# Nanobody edits against the KH-like domain of GTPase Der

Target, the KH-like domain of GTPase Der from Nitratiruptor sp.: TWLPTGQLNRVIKEAQIRHQIPSYKGKPVKILYATQYDTKPPKIALVMNRPEGLHFSYKRYLANVLRENFDLEGTPIILRPRKRG

Starting nanobody (both chains numbered sequentially): QVQLQESGGGLVQAGGSLRLSCAASGRTFDIKSMGWFRQAPGKEREFVAAIRLSNGRTYDADSVKGRFAISRDNAKNTVYLQMNSLKPEDTAVYYCAASNLNTLRLSERLADYWGQGTQVTVSS

Predicted starting complex, target first:
Amino acid sequence: TWLPTGQLNRVIKEAQIRHQIPSYKGKPVKILYATQYDTKPPKIALVMNRPEGLHFSYKRYLANVLRENFDLEGTPIILRPRKRG
Amino acid sequence: QVQLQESGGGLVQAGGSLRLSCAASGRTFDIKSMGWFRQAPGKEREFVAAIRLSNGRTYDADSVKGRFAISRDNAKNTVYLQMNSLKPEDTAVYYCAASNLNTLRLSERLADYWGQGTQVTVSS
Repeated sequence: TWLPTGQLNRVIKEAQIRHQIPSYKGKPVKILYATQYDTKPPKIALVMNRPEGLHFSYKRYLANVLRENFDLEGTPIILRPRKRG
Repeated sequence: QVQLQESGGGLVQAGGSLRLSCAASGRTFDIKSMGWFRQAPGKEREFVAAIRLSNGRTYDADSVKGRFAISRDNAKNTVYLQMNSLKPEDTAVYYCAASNLNTLRLSERLADYWGQGTQVTVSS
């Protein structure tokens, strides 16, 4: 299943507002945008300023948000942090 | 374009009940979720309840859980908010909202369409 890119990014932005990503070594960590690059299961690149700061617990939170919003309960979702640039 | 029209507001005594309706018209096939928000004077607008139109699953705010119930008609163009055991603190303008996203966690940022609101006043 391909998630519409605009809807995917709206959900990711709202998720960060509801639960801010913790700072990493005193510096902010933000997901700048997301893009899906594969299906079965969905694989989503998270383009970030500091991908090394994305803890696995936050990845779990995002996966749960995506499952709820796109009706993907029980579906594995692969989130791959990537540096912008 | 989607238009949302609320109805059913009014004045009611504490402990009473009201049923709000919200009818959607226009390009309604794109709507995936609908819900209700409310705003009391001097307060921020707050989420009340939402329903996922595809499967009827609902989510209620803690402040109204057990007293309010959101539901939908068979055509999925009208949603209802049944409000029971009303308290003076439920007094607010109630707004219908709809989203193109299939979300139960509806927020002002995720809502694509809004009604003009209907006043609910609960007297003690």

All structures and binding outcomes here were computed, and none has been measured.

## L110→F

L110, in the binder's CDR3, packed against target helix residues R10 and E14, and its backbone hydrogen-bonded to R10. With L110→F applied, predicted binding fell below that of the reference (the best design so far, here the starting nanobody). The mutant could not be placed confidently on the target, perhaps because a rigid ring fitted the helix less well than leucine.

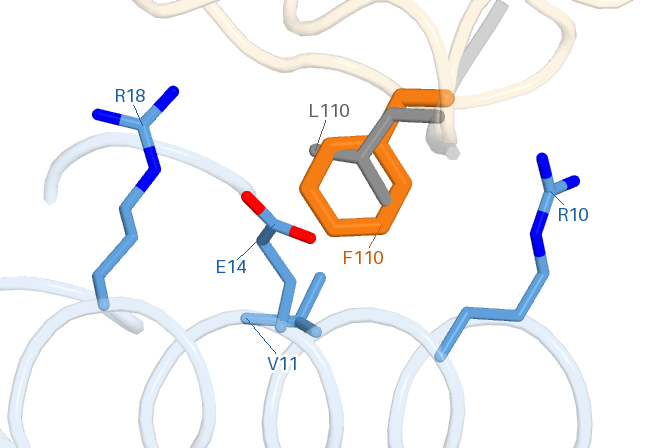
L110→F beside target R10, V11, E14 and R18, with the old side chain gray, the new one orange and target residues blue. Throughout, dashed lines are the polar contacts of just the one model drawn; a bond that most other predictions lack is treated as absent in the text.

## R57→H and R109→F

R57 in CDR2 only grazed target E73, while R109 in CDR3 formed a salt bridge with target E14 and packed against I17. The predicted outcome was a loss of affinity. No reliable complex emerged, and the two edits' effects could not be separated.

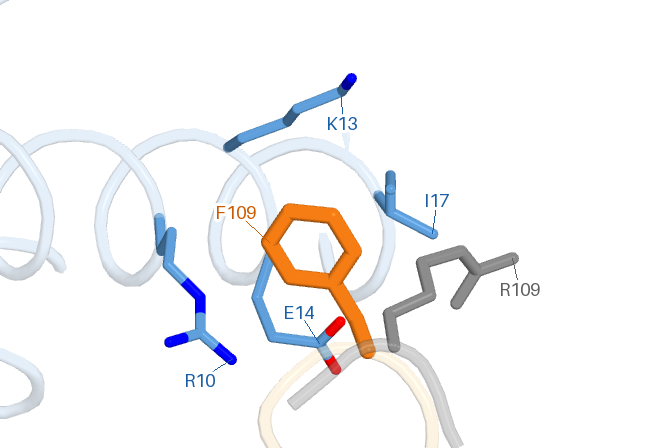
R109→F with target R10, K13, E14 and I17.

## T103→Q and R109→L

T103 in CDR3 hydrogen-bonded to target N69, and R109 paired with target E14. This mutant plausibly bound worse, as modelled, and its position was uncertain. Glutamine may have been too long for the N69 contact, though leucine also removed a charge pair.

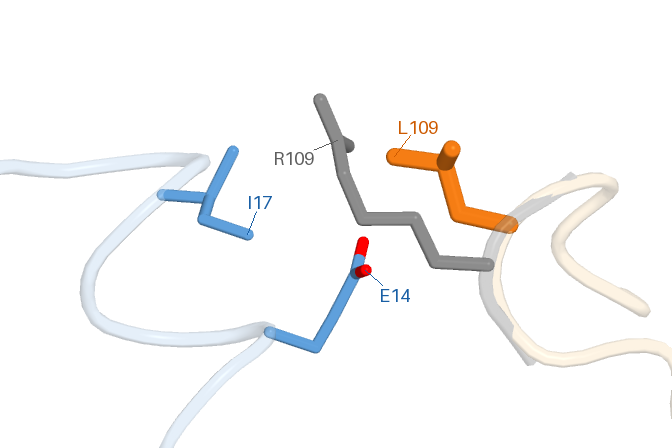
R109→L with target E14 and I17.

## T103→S

This edit removed a methyl group from the binder's partner for target N69. It appeared to boost predicted binding, and the mutant became the reference. S103 kept the hydrogen bond and binder L101 gained packing against target F70, although binder R52 and R105 lost their salt bridges to target D71 and E68. The smaller side chain may have let the loop settle more snugly.

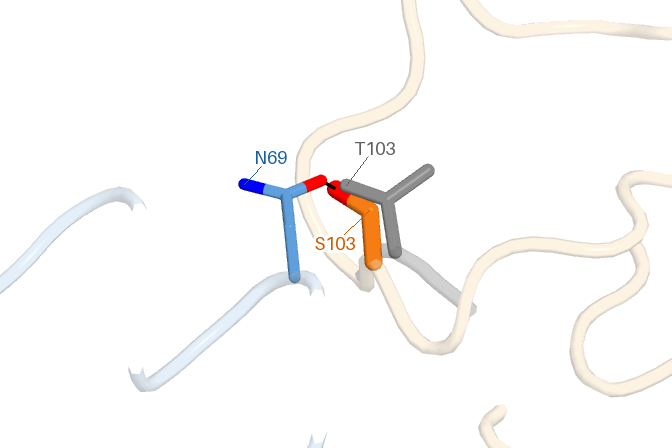
T103→S with target N69.

## S103→H and S107→Y

These CDR3 serines hydrogen-bonded to target N69 and E14, respectively. With both replaced, binding was predicted to be reduced. The mutant had no dependable placement, possibly because one or both rings crowded a site suited to a small hydroxyl side chain.

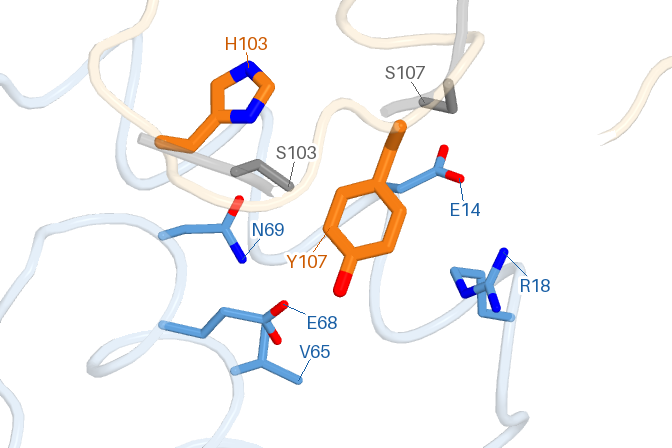
S103→H and S107→Y with target E14, R18, V65, E68 and N69.

## N102→H, S107→T and R109→G

In CDR3, N102 made a backbone-to-backbone hydrogen bond with target N69, and S107 bonded to target E14. R109 contacted target E14 and I17 through its side chain and R10 through its backbone. The predicted outcome was a large gain of affinity, and all three edits entered the reference.

H102 kept the backbone bond and added packing against target F70 and D71. T107 still bonded to E14, and G109 retained only the R10 bond, so the R109 salt bridge was evidently dispensable here. Binder L104 and R105 gained backbone bonds to target E68, with R105 also packing there and giving up its backbone bond to target R18. Added packing and a more flexible loop may both have helped, but no single edit could be credited.

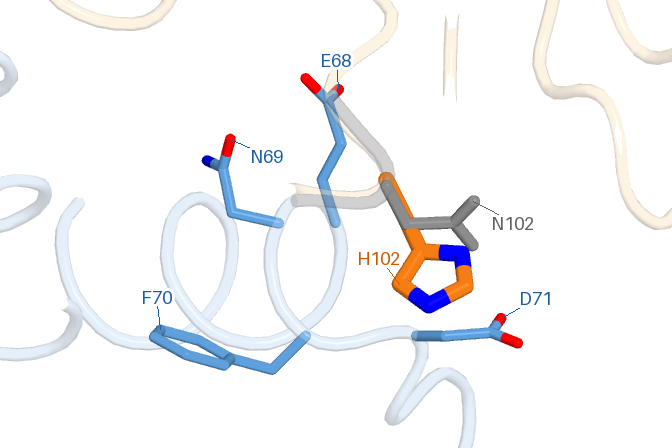
N102→H with target E68, N69, F70 and D71.

## L110→H

Binder L110 now lay against target R10, V11 and E14, with its backbone still bonded to R10. The mutant was modelled as binding far worse and found no convincing position. Together with the phenylalanine result, this suggested that the helix surface preferred an aliphatic side chain to a ring.

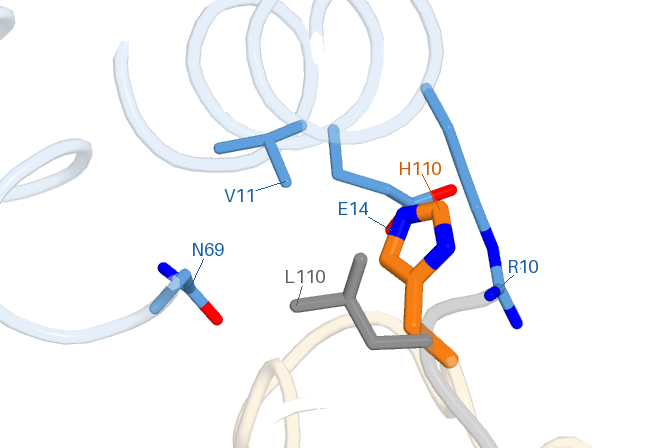
L110→H, laid onto the reference's pose, with target R10, V11, E14 and N69.

## R105→Q and G109→K

Binder R105 packed between target R18 and E68, close to the former's like charge, and held E68 by a salt bridge and a backbone bond. G109 bonded to target R10. The edits appeared to compromise predicted binding severely.

Q105 hydrogen-bonded to R18 and kept the backbone bond, but lost the salt bridge. K109 packed against target E14, while both it and binder L110 lost their backbone bonds to R10, and L110 left target V11. This loosened grip on the helix may have outweighed any relief of charge repulsion.

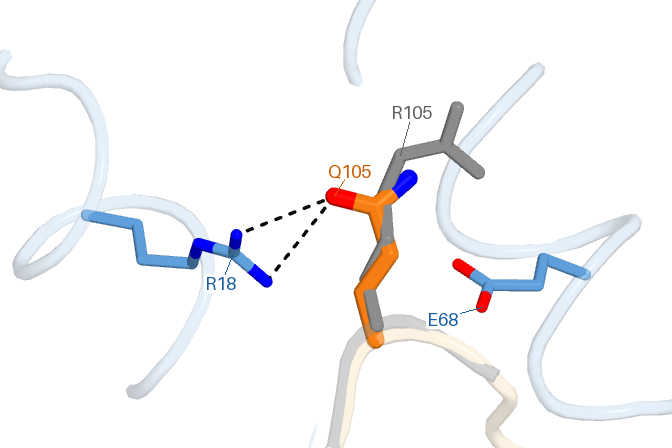
R105→Q with target R18 and E68.

## H102→Y

Binder H102 packed against target F70 and D71 and shared a backbone bond with N69. With tyrosine in its place, computed binding was reduced. Y102 made the same contacts, but binder R105 lost its salt bridge to target E68. That loss had also accompanied the favorable T103→S edit, so the contacts did not clearly explain the result.

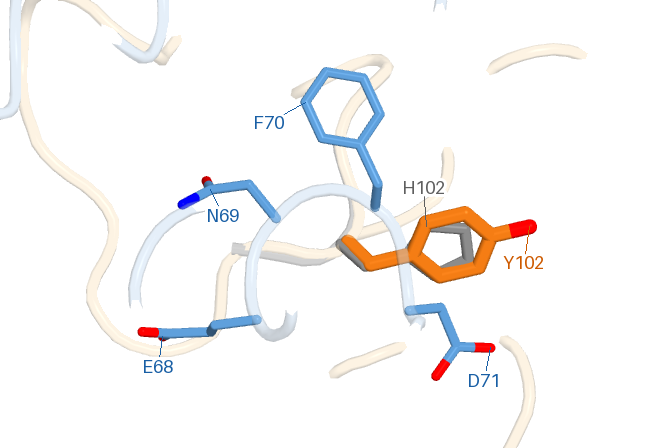
H102→Y with target E68, N69, F70 and D71.

## R52→K, T107→R and D112→K

R52 in CDR2 bonded to the backbone of target E68 and formed a salt bridge with D71. In CDR3, T107 bonded to target E14 and D112 paired with target R10. The predicted outcome was a large loss of affinity, with no trustworthy complex. Lysine at 112 would turn attraction to R10 into repulsion, though either other edit could have contributed.

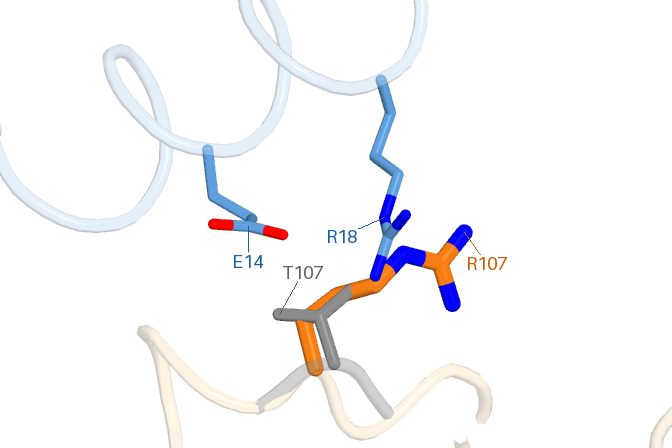
T107→R with target E14 and R18.

## S103→F, L104→Q and A111→P

In CDR3, S103 bonded to target N69, the L104 backbone bonded to target E68, and A111 just brushed target R10. This mutant was expected to bind far worse, and its placement was unresolved. Phenylalanine could not supply serine's hydrogen bond, and proline may have distorted the loop beside binder L110.

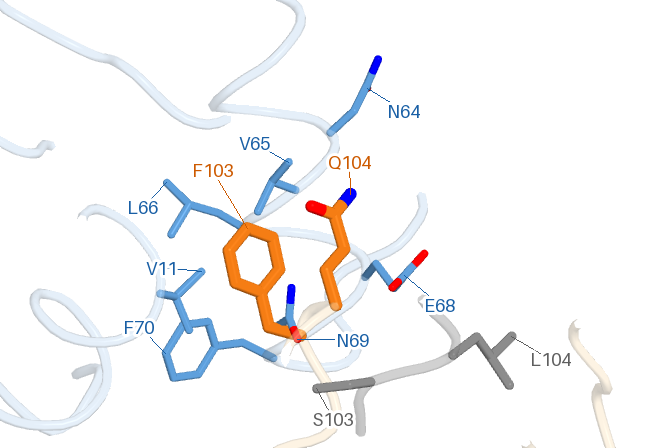
S103→F and L104→Q, laid onto the reference's pose, with target V11, N64, V65, L66, E68, N69 and F70.

## S103→K, R105→H and G109→S

These binder residues held target N69, E68 and R10, respectively. The edits appeared to weaken predicted binding greatly, leaving no credible complex. Extra bulk at 103, a shorter and mostly neutral residue at 105, and the loss of glycine's flexibility were all possible causes.

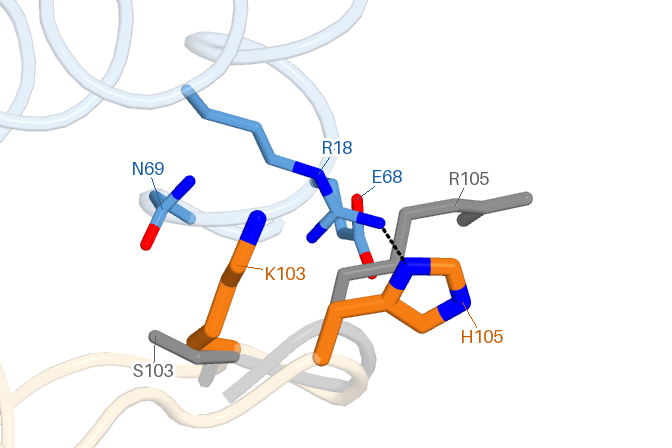
S103→K and R105→H with target R18, E68 and N69.

## D30→G and S54→N

D30 in CDR1 had no consistent target contact, and S54 in CDR2 scarcely reached target D71. With both edits applied, predicted binding was enhanced, and the mutant became the reference. G30 still made no lasting contact, whereas N54 hydrogen-bonded to D71. The longer amide's reach to this loop carboxylate was the likelier explanation, although neither edit was tested alone.

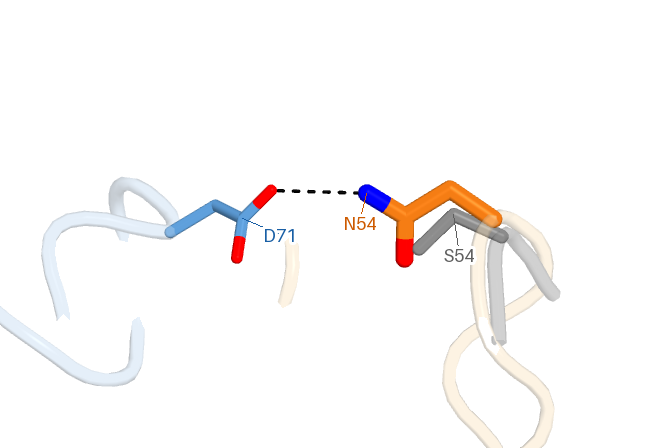
S54→N with target D71.

## H102→F and G109→D

Binder H102 contacted target N69, F70 and D71, and the G109 backbone bonded to target R10. The predicted outcome was a steep loss of affinity. F102 kept its contacts and added packing against N69, while D109 kept the R10 bond but brought a negative charge near target E14. Binder L104 lost its bond to target E68, and binder R105 moved off target R18. Repulsion from E14 was a plausible contributor.

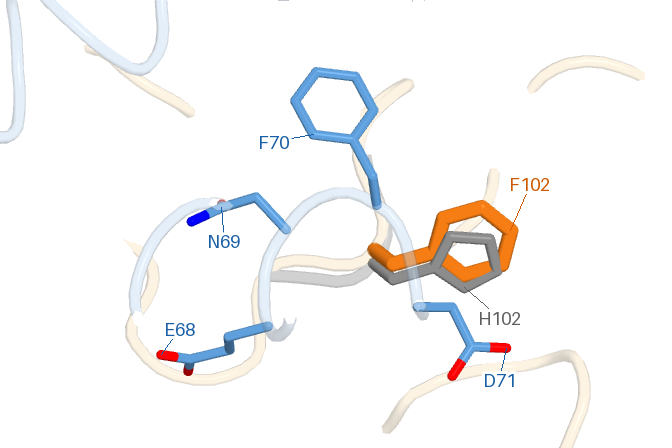
H102→F with target E68, N69, F70 and D71.

## L101→V and G109→A

L101 in CDR3 packed against target Q7, V11 and F70, and G109 bonded to target R10. As modelled, the mutant bound far worse and had no well-defined position. Valine may have been too short to span this largely hydrophobic patch, or alanine may have restricted the loop.

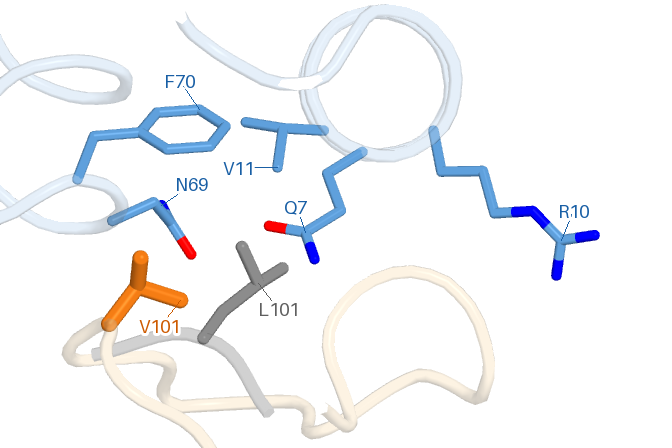
L101→V with target Q7, R10, V11, N69 and F70.

## R52→K, L101→N and G109→P

Binder R52 held target E68 and D71, L101 covered target Q7, V11 and F70, and G109 bonded to target R10. The edits appeared to compromise predicted binding heavily, and no reliable complex resulted. Each had a possible cost: lysine offers fewer hydrogen bonds, asparagine suits hydrophobic surfaces poorly, and proline constrains the backbone.

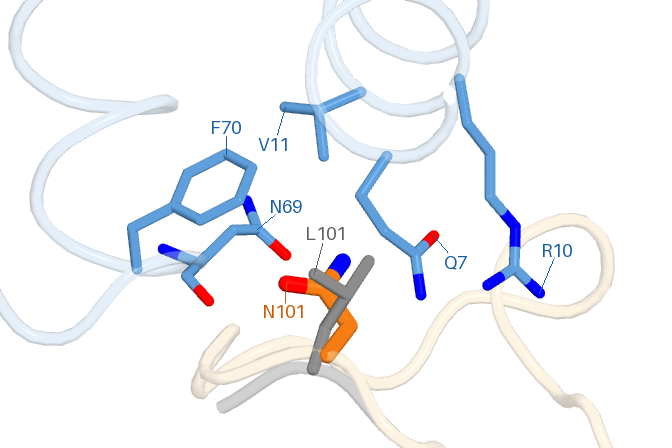
L101→N, laid onto the reference's pose, with target Q7, R10, V11, N69 and F70.

## G109→D

Binder G109 contributed only its backbone bond to target R10. With aspartate there, predicted binding was greatly reduced. The bond survived, but D109 sat near the like charge of target E14, and binder L110 lost its packing against target V11. New contacts from binder R52 to target E73 and binder L101 to target R10 did not compensate. Repulsion or lost flexibility probably caused the drop, and this edit alone could account for the earlier result with H102→F.

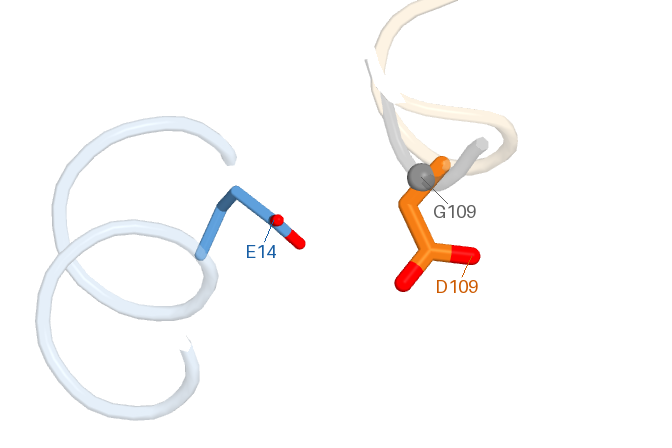
G109→D with target E14.

## Best design and target preferences

The best design carried D30→G, S54→N, N102→H, T103→S, S107→T and R109→G. It had a confidently modelled interface and was predicted to bind far better than the starting nanobody.

Its sequence: QVQLQESGGGLVQAGGSLRLSCAASGRTFGIKSMGWFRQAPGKEREFVAAIRLNNGRTYDADSVKGRFAISRDNAKNTVYLQMNSLKPEDTAVYYCAASNLHSLRLTEGLADYWGQGTQVTVSS

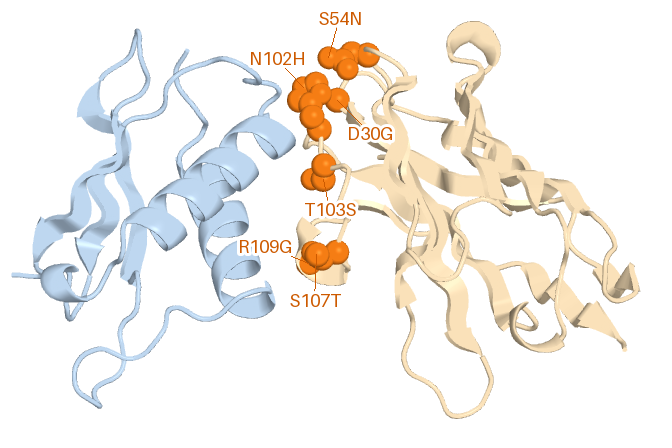
The whole final complex, with the target pale blue, the binder pale orange and side chains that differ from the start as orange spheres.

Along the target helix bearing R10, V11 and E14, the predictions favored leucines at binder positions 101 and 110, a small hydroxyl side chain at 107, glycine at 109 and aspartate at 112 to pair with R10. Around target E68 to D71, they favored histidine at binder position 102, serine at 103, arginines at 52 and 105, and asparagine at 54, with backbone bonds from 102, 104 and 105 anchoring CDR3.

Single edits argued against phenylalanine or histidine at 110, tyrosine at 102 and an acidic residue at 109 beside target E14. Combined edits suggested, less firmly, avoiding bulk at 103 and 107, shorter or polar residues at 101, a positive charge at 112 and replacement of either arginine.